The target was a PTS EIIA type-2 domain-containing protein from Lacticaseibacillus.

Target sequence (possibly one domain of the protein): MLATYTNLNAISTNQDYSTASTALHAAGTLLERGGFSNPAYTDAILDNYQHNGAYFVIAPGIALPHARPIGVLKSGISILTLKTPLDFGNTANGPADLIVALAATGNNDHLALLSQLVTTLSDRWRYQQLVAAESAAALYQLLE

Starting nanobody, numbered sequentially along the chain: EVQLVESGGGLVQAGGSLRLSCVASGITIGGDIMAWYRQPPGNERDWVATIIEEFGLYADSVKGRFTVSRDNAKNTLYLQMNSLEPEDTATYYCWDNLHDIWGQGTLVTVSS

Co-folded model of the target and the binder:
């Protein structure tokens, strides 16, 4: 269950950002607040965006920011939802309003976390419920 | 220098199956996030499926009927399409997210 990979400190709902970098910084900072990473990982996510573009927009509406595990303290995710979908520059998938930053300490944890994410997001109805959640507590309940 | 080349398209009757291949050259597609899109005649390109590691994410219209997979030894992405319907008629494209490159497409026509 995804609920075991996150906590209320790592979830923020219904936010607005004017730039992709500020949204990614917020998603990384949520990982820090959740106890999953330190600021080096947030910097790594931003550096990865600068070098590789919006590779992390994996489907319409869904962004999965991640980087090499520099500054990862334990495996987990942050979840950030936006009022207005934000353009990260991925021309194929378009803008995203569900931003799930992923921190994993090793390859086995990485694959286990991805399996849970894909299972949760494989139903577009679940994606819609997550972006419609009005609070971190409401969103967290959907992950249980 | 980097290329994605789709193949496996063709004419098939409704209810049939096809398997599309996307062979990459000039890069190793290993852990790349990759996707399949389709463009129906006279319409915009639509997302079909994304592969992340070994896991597939699907558009609602194809979920349960299509399966995305890859063979890293062959540097090839696949789309298994079952229970095909006339609305699946489109040119199918593969896309490598990291490199932002597209294949040339392969035409799938599903007859009623």
């Amino acid at each position: 269950m995804l609920a075991t990979y996150t906590n209320l400190n790592a979830i923020s709902t219904n936010q607005d950002y004017s730039t992709a970098s500020t949204a990614l910084h917020a998603a990384g900072t949520l990982l820090e607040r959740g106890g999953f990473s330190n600021p080096a990982y947030t910097d790594a996510i931003l550096d990865n965006y600068q070098h590789n573009g919006a590779y992390f927009v994996i489907a319409p509406g869904i962004a999965l920011p991640h980087a090499r595990p520099i500054g990862v303290l334990k495996s987990g995710i942050s979840i950030l939802t936006l009022k207005t979908p934000l353009d990260f520059g991925n021309t194929a998938n378009g803008p995203a309003d569900l931003i799930v930053a992923l921190a994993a300490t090793g390859n086995n944890d990485h694959l286990a976390l991805l399996s849970q994410l894909v299972t949760t997001l494989s139903d577009r109805w679940r994606y819609q419920q997550l972006v419609a959640a009005e609070s971190a507590a409401a969103l967290y309940q959907l992950l249980e | 220098e980097v290329q994605l080349v789709e193949s496996g398209g063709g004419l098939v009757q409704a209810g049939g199956s096809l398997r599309l291949s996307c062979v990459a050259s000039g890069i190793t597609i290993g852990g790349d996030i990759m996707a399949w899109y389709r463009q129906p005649p006279g319409n915009e390109r639509d997302w079909v499926a994304t592969i992340i590691e070994e896991f597939g994410l699907y558009a609602d219209s194809v979920k349960g009927r299509f399966t995305v997979s890859r063979d890293n030894a062959k540097n090839t992405l696949y789309l298994q399409m079952n229970s095909l319907e006339p609305e699946d008629t489109a040119t199918y494209y593969c896309w490598d997210n990291l490199h932002d490159i597209w294949g040339q497409g392969t035409l799938v026509t599903v007859s009623s």

Every structure and change in binding described here was predicted, not measured.

The first mutant combined G56F, L57V and Y58D in the nanobody's CDR2 loop. L57 had rested against the target's helical L121 and S122, while G56 grazed target V118 and Y58 grazed target S122 and R124. The mutant ranked far worse than the starting design. Valine kept leucine's partners and added target V118, but binder E53 lost target L111, and binder N97 lost its hydrogen bond to target N90. Those indirect losses may have mattered, though no single edit could be blamed.

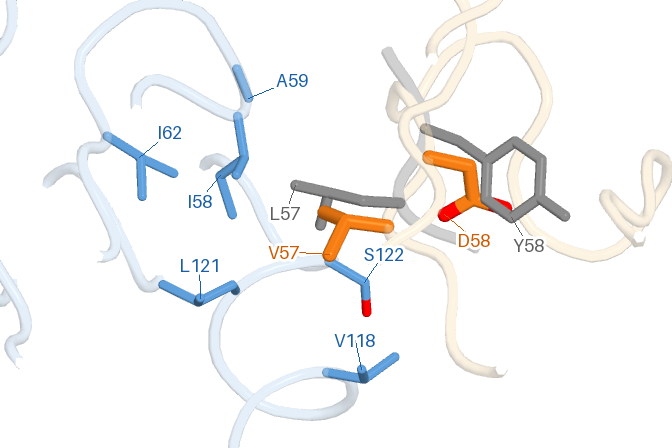
L57V and Y58D near target V118, L121 and S122, with old side chains in gray, new ones in orange and target residues in blue. Only one of the repeated predictions is pictured each time, with dashes for its possible hydrogen bonds; the description keeps to bonds found in a majority of the models.

I33W enlarged a CDR1 residue that had leaned on target I58. The modelled interaction stayed about as strong, and the edit was not kept. Tryptophan touched target Y55, V57 and I58 and hydrogen-bonded to the Y55 backbone. Elsewhere, the binder lost hydrogen bonds to the backbone of target A92 and V57, plus packing against target N90, so gains and losses may have cancelled.

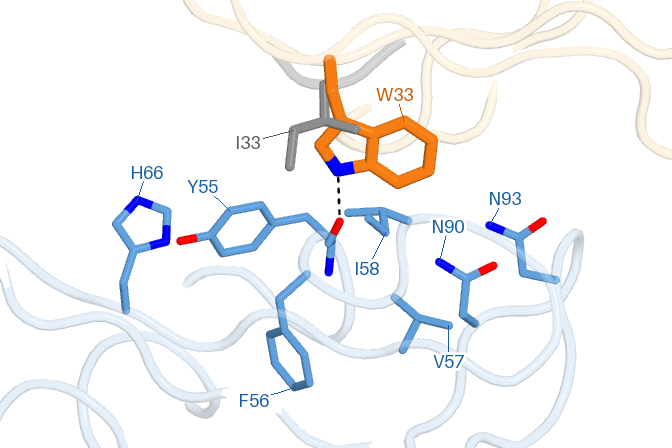
I33W beside target Y55, V57 and I58.

Next came F55T, L57F and N97Y. Binder F55 had covered the target's helical L114, S115 and V118, and L57 had met target L121 and S122. In CDR3, N97 had lain against target Y55 and hydrogen-bonded to target N90 and the backbone of target Y55 and V57. This mutant came out far behind in the prediction, with no reliable binding pose. Removing an aromatic ring from the helix and crowding a polar site were both plausible causes.

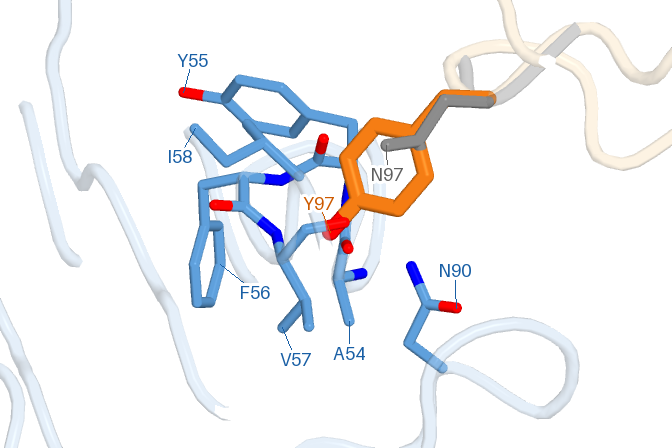
N97Y laid onto the earlier design's pose, near target Y55, V57 and N90.

Another mutant joined N97Y to G56E and L98I. Besides the hydrogen-bonding asparagine, it replaced the glycine near target V118 and a CDR3 leucine nestled against target N52 and Y55. It ranked far worse and could not be placed confidently on the target. Tyrosine may have been too large for asparagine's site, but the other edits could also have contributed.

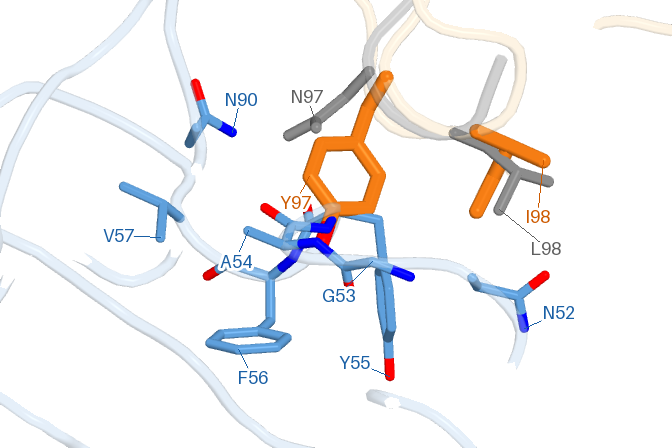
N97Y and L98I overlaid on the earlier design's pose, with target N52, Y55, V57 and N90.

I52T changed a CDR2 isoleucine that had bridged target I58 and L114. The modelled interaction got much weaker, and no dependable pose emerged. Threonine is smaller and carries a hydroxyl, so it probably made a poor partner for two hydrophobic side chains.

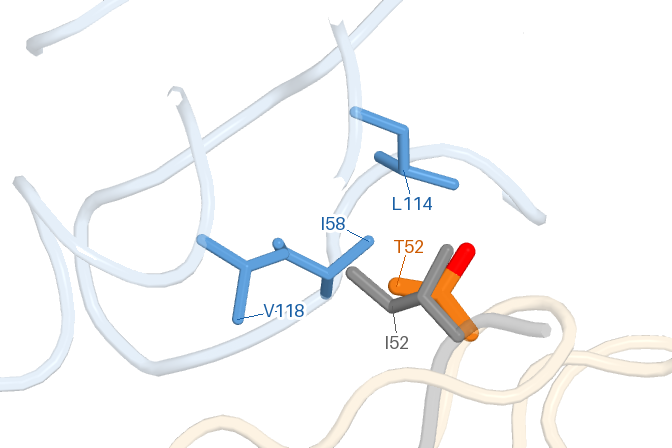
I52T with target I58, L114 and V118.

T50I made the opposite swap nearby, where the binder's threonine had touched target I58 and hydrogen-bonded to its backbone. The mutant fell far behind in the prediction, leaving the starting sequence as the working design. Its pose was uncertain, but isoleucine has no hydroxyl to make that bond, and its extra bulk may have fitted poorly.

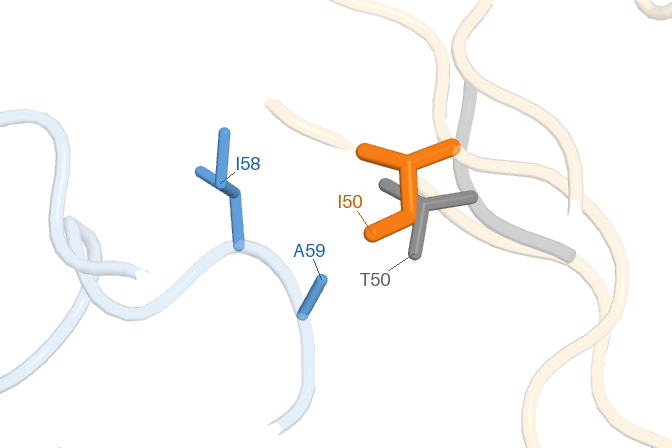
T50I next to target I58 and A59.

E53D, G56N and D100H were tried together. Binder E53 had lain against target L111 and L114, while G56 and CDR3's D100 only brushed target V118 and T91, respectively. The ranking hardly moved, and the edits were dropped. Aspartate hydrogen-bonded to target H110 and kept L114, while the other two new residues stayed peripheral. Binder L57 gained target I58 and V118, but binder I52 lost target I58 and binder W95 lost target N90, suggesting an even trade.

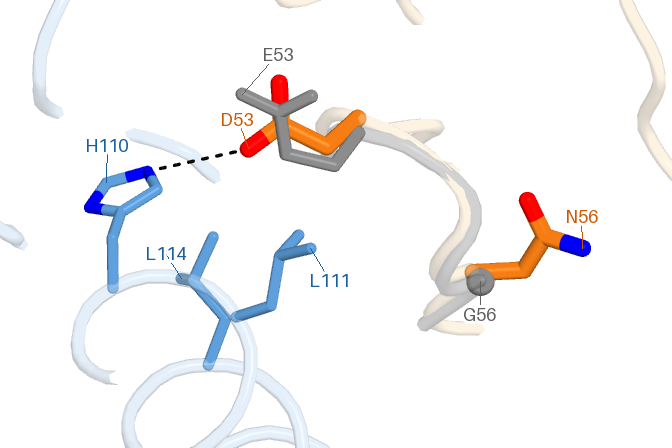
E53D and G56N with target H110, L111 and L114.

The mutant carrying G56S, N97I and L98I altered the glycine beside target V118 and the CDR3 pair that had engaged target N52, Y55, V57 and N90. It ranked far worse than the working design and yielded no trustworthy pose. An isoleucine side chain cannot supply asparagine's hydrogen bonds, a likely cost that this combination did not isolate.

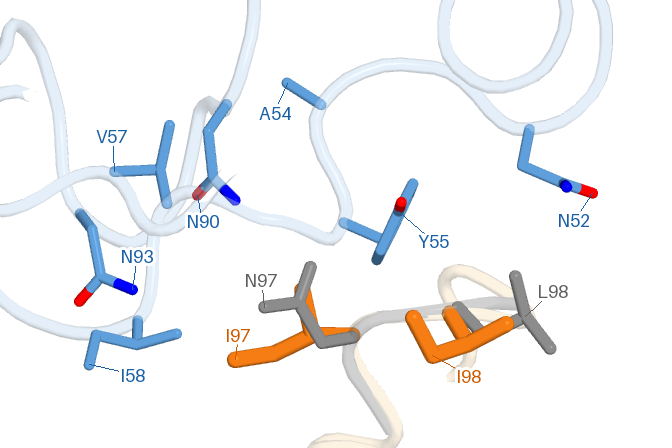
N97I and L98I superimposed on the earlier design's pose, near target N52, Y55, V57 and N90.

E53D was then tried alone, shortening the glutamate that had touched target L111 and L114. It came out about level in the prediction and was not adopted. Aspartate again hydrogen-bonded to target H110, this time keeping L111, and binder L57 picked up target V118. Either acid seemed acceptable here, perhaps because the new bond made up for reduced packing.

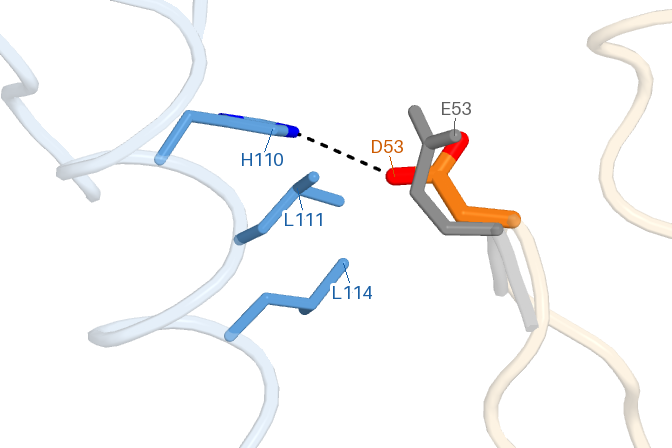
E53D beside target H110, L111 and L114.

H99R changed a CDR3 residue that had no consistent contact with the target. The mutant ranked better and became the working design. Arginine found no steady partner either, so the contacts did not explain the gain.

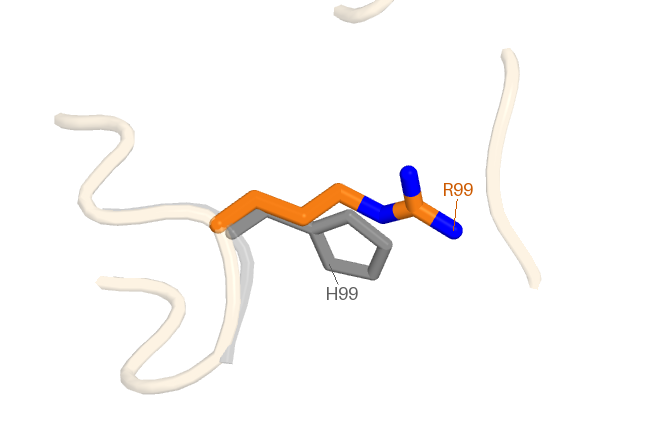
H99R, with no target residue close enough to be drawn.

Onto that background went G56M, L57R and N97Y. In the working design, G56 skimmed target V118, L57 rested on target L121, and N97 held its bonds to target Y55, V57 and N90. The modelled interaction became far weaker, with no convincing pose. A charge beside the target's leucine may have compounded the loss of asparagine.

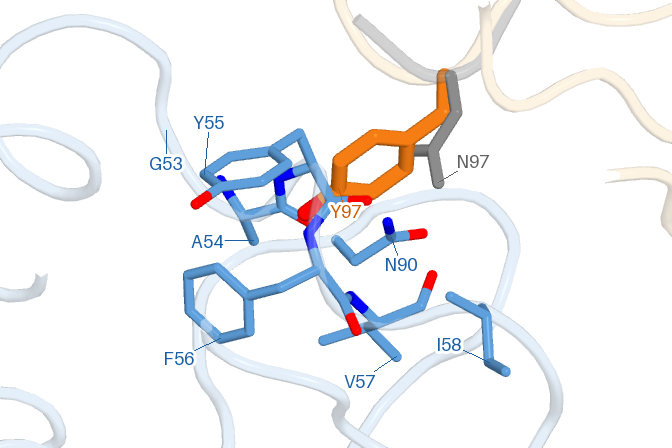
N97Y laid onto the earlier design's pose, among target Y55, V57 and N90.

L57H, W95L and L98H replaced three nonpolar binder residues. L57 had touched target L121, CDR3's W95 had covered target N90 and A92, and L98 had met target N52 and Y55. The prediction put this mutant far behind. Binder H57 kept target L121 and added hydrogen bonds to S122, and binder I33 reached target Y55. However, binder L95 only grazed target A92, and H98 lost target N52. The new bonds may not have repaid the cost of putting polar rings where leucines had been.

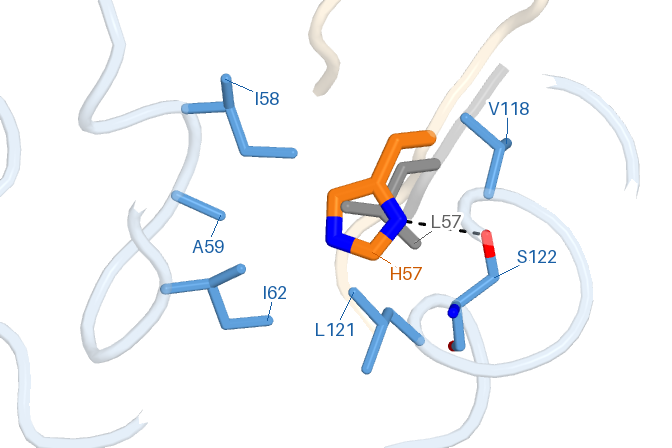
L57H near target V118, L121 and S122.

L98I by itself moved the branch point of the side chain lying against target N52 and Y55. It ranked worse than the working design. Isoleucine made only glancing contact with both residues, suggesting that this site depended on leucine's shape as well as its hydrophobicity.

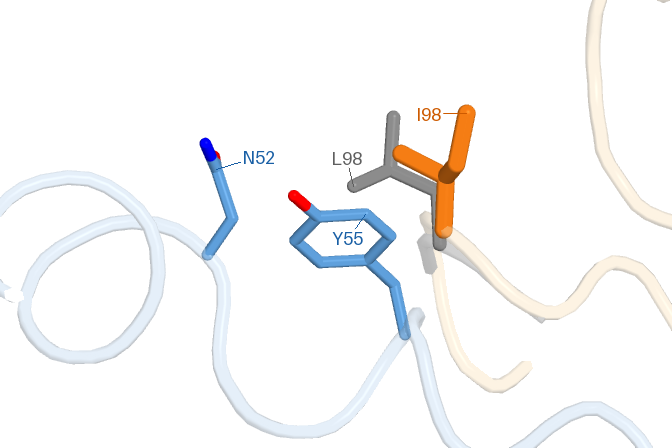
L98I with target N52 and Y55.

F55Y, L57I and N97Q were chemically conservative edits. Binder F55 had covered target L114, S115 and V118, L57 had touched target L121, and N97 had bonded to target Y55, V57 and N90. The modelled interaction got much weaker. Tyrosine and isoleucine kept the old partners, with isoleucine adding target V118. Glutamine retained the backbone bonds but lost target N90, perhaps because of its extra length. In the binder's framework, K63 stopped packing against target S122, and D60 lost a bond to the target R124 backbone while escaping the like charge of target D123. Several small disturbances may have added up.

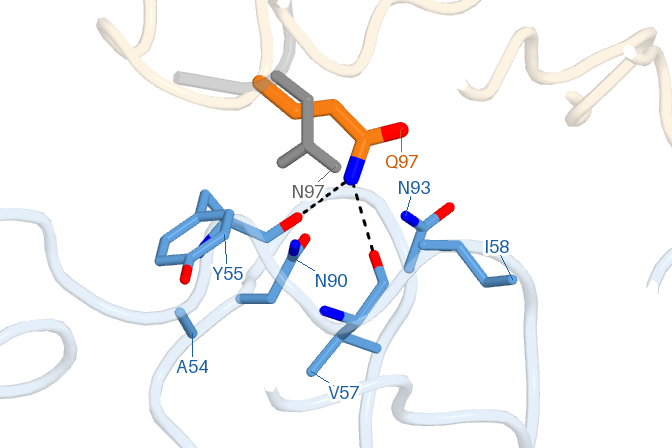
N97Q beside target Y55, V57 and N90.

T28N, W95N and D100N introduced asparagines into CDR1 and CDR3. In the working design, T28 had no stable target contact, W95 lay against target N90 and A92, and D100 hydrogen-bonded to target T91. The mutant came out ahead in the prediction, and all three edits were kept. None of the asparagines touched the target consistently, so the contacts left the improvement unexplained, and no single edit could take the credit.

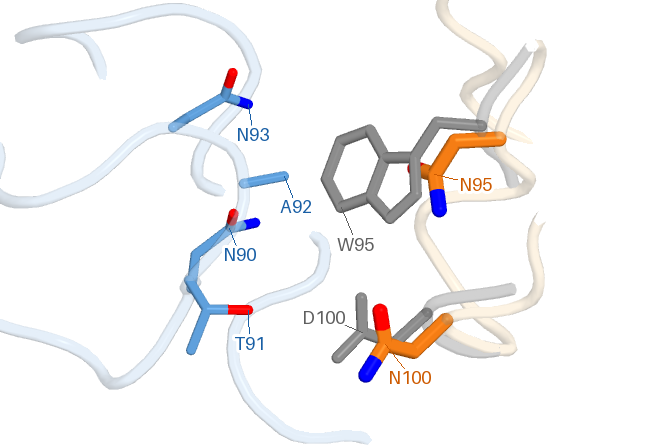
W95N and D100N with target N90, T91, A92 and N93.

The best design overall carried T28N, W95N, H99R and D100N. It ranked better than the start, and its interface was predicted with moderate confidence.

Final sequence: EVQLVESGGGLVQAGGSLRLSCVASGINIGGDIMAWYRQPPGNERDWVATIIEEFGLYADSVKGRFTVSRDNAKNTLYLQMNSLEPEDTATYYCNDNLRNIWGQGTLVTVSS

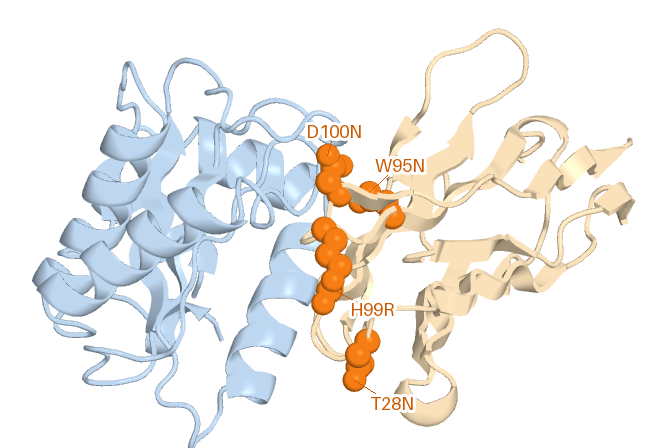
The whole final complex, with the target in pale blue, the binder in pale orange and side chains that differ from the start as orange spheres.

Against this target, the predictions favored hydrophobic packing alongside compact polar groups that reached the target's backbone. Single edits gave the clearest evidence: they favored keeping the binder's hydroxyl-bearing T50 at the target I58 backbone, nonpolar I52 against target I58 and L114, and leucine at 98 against target N52 and Y55. Binder N97, with its hydrogen bonds, and F55 and L57, along the target helix, also looked worth preserving. Every mutant that changed them ranked far worse, though each carried several edits. The binder's framework residues Y37, W47, D60, K63 and W102 made further contacts but were never varied.

The predictions tolerated isoleucine or tryptophan at binder position 33 and either acid at 53, and they did not require tryptophan at 95. They disfavored swapping polarity at 50 or 52 and changing the branching at 98, and an added hydrogen bond was no guarantee of a better rank. The designs they favored kept the central contacts intact and placed their new side chains where there was no steady contact with the target.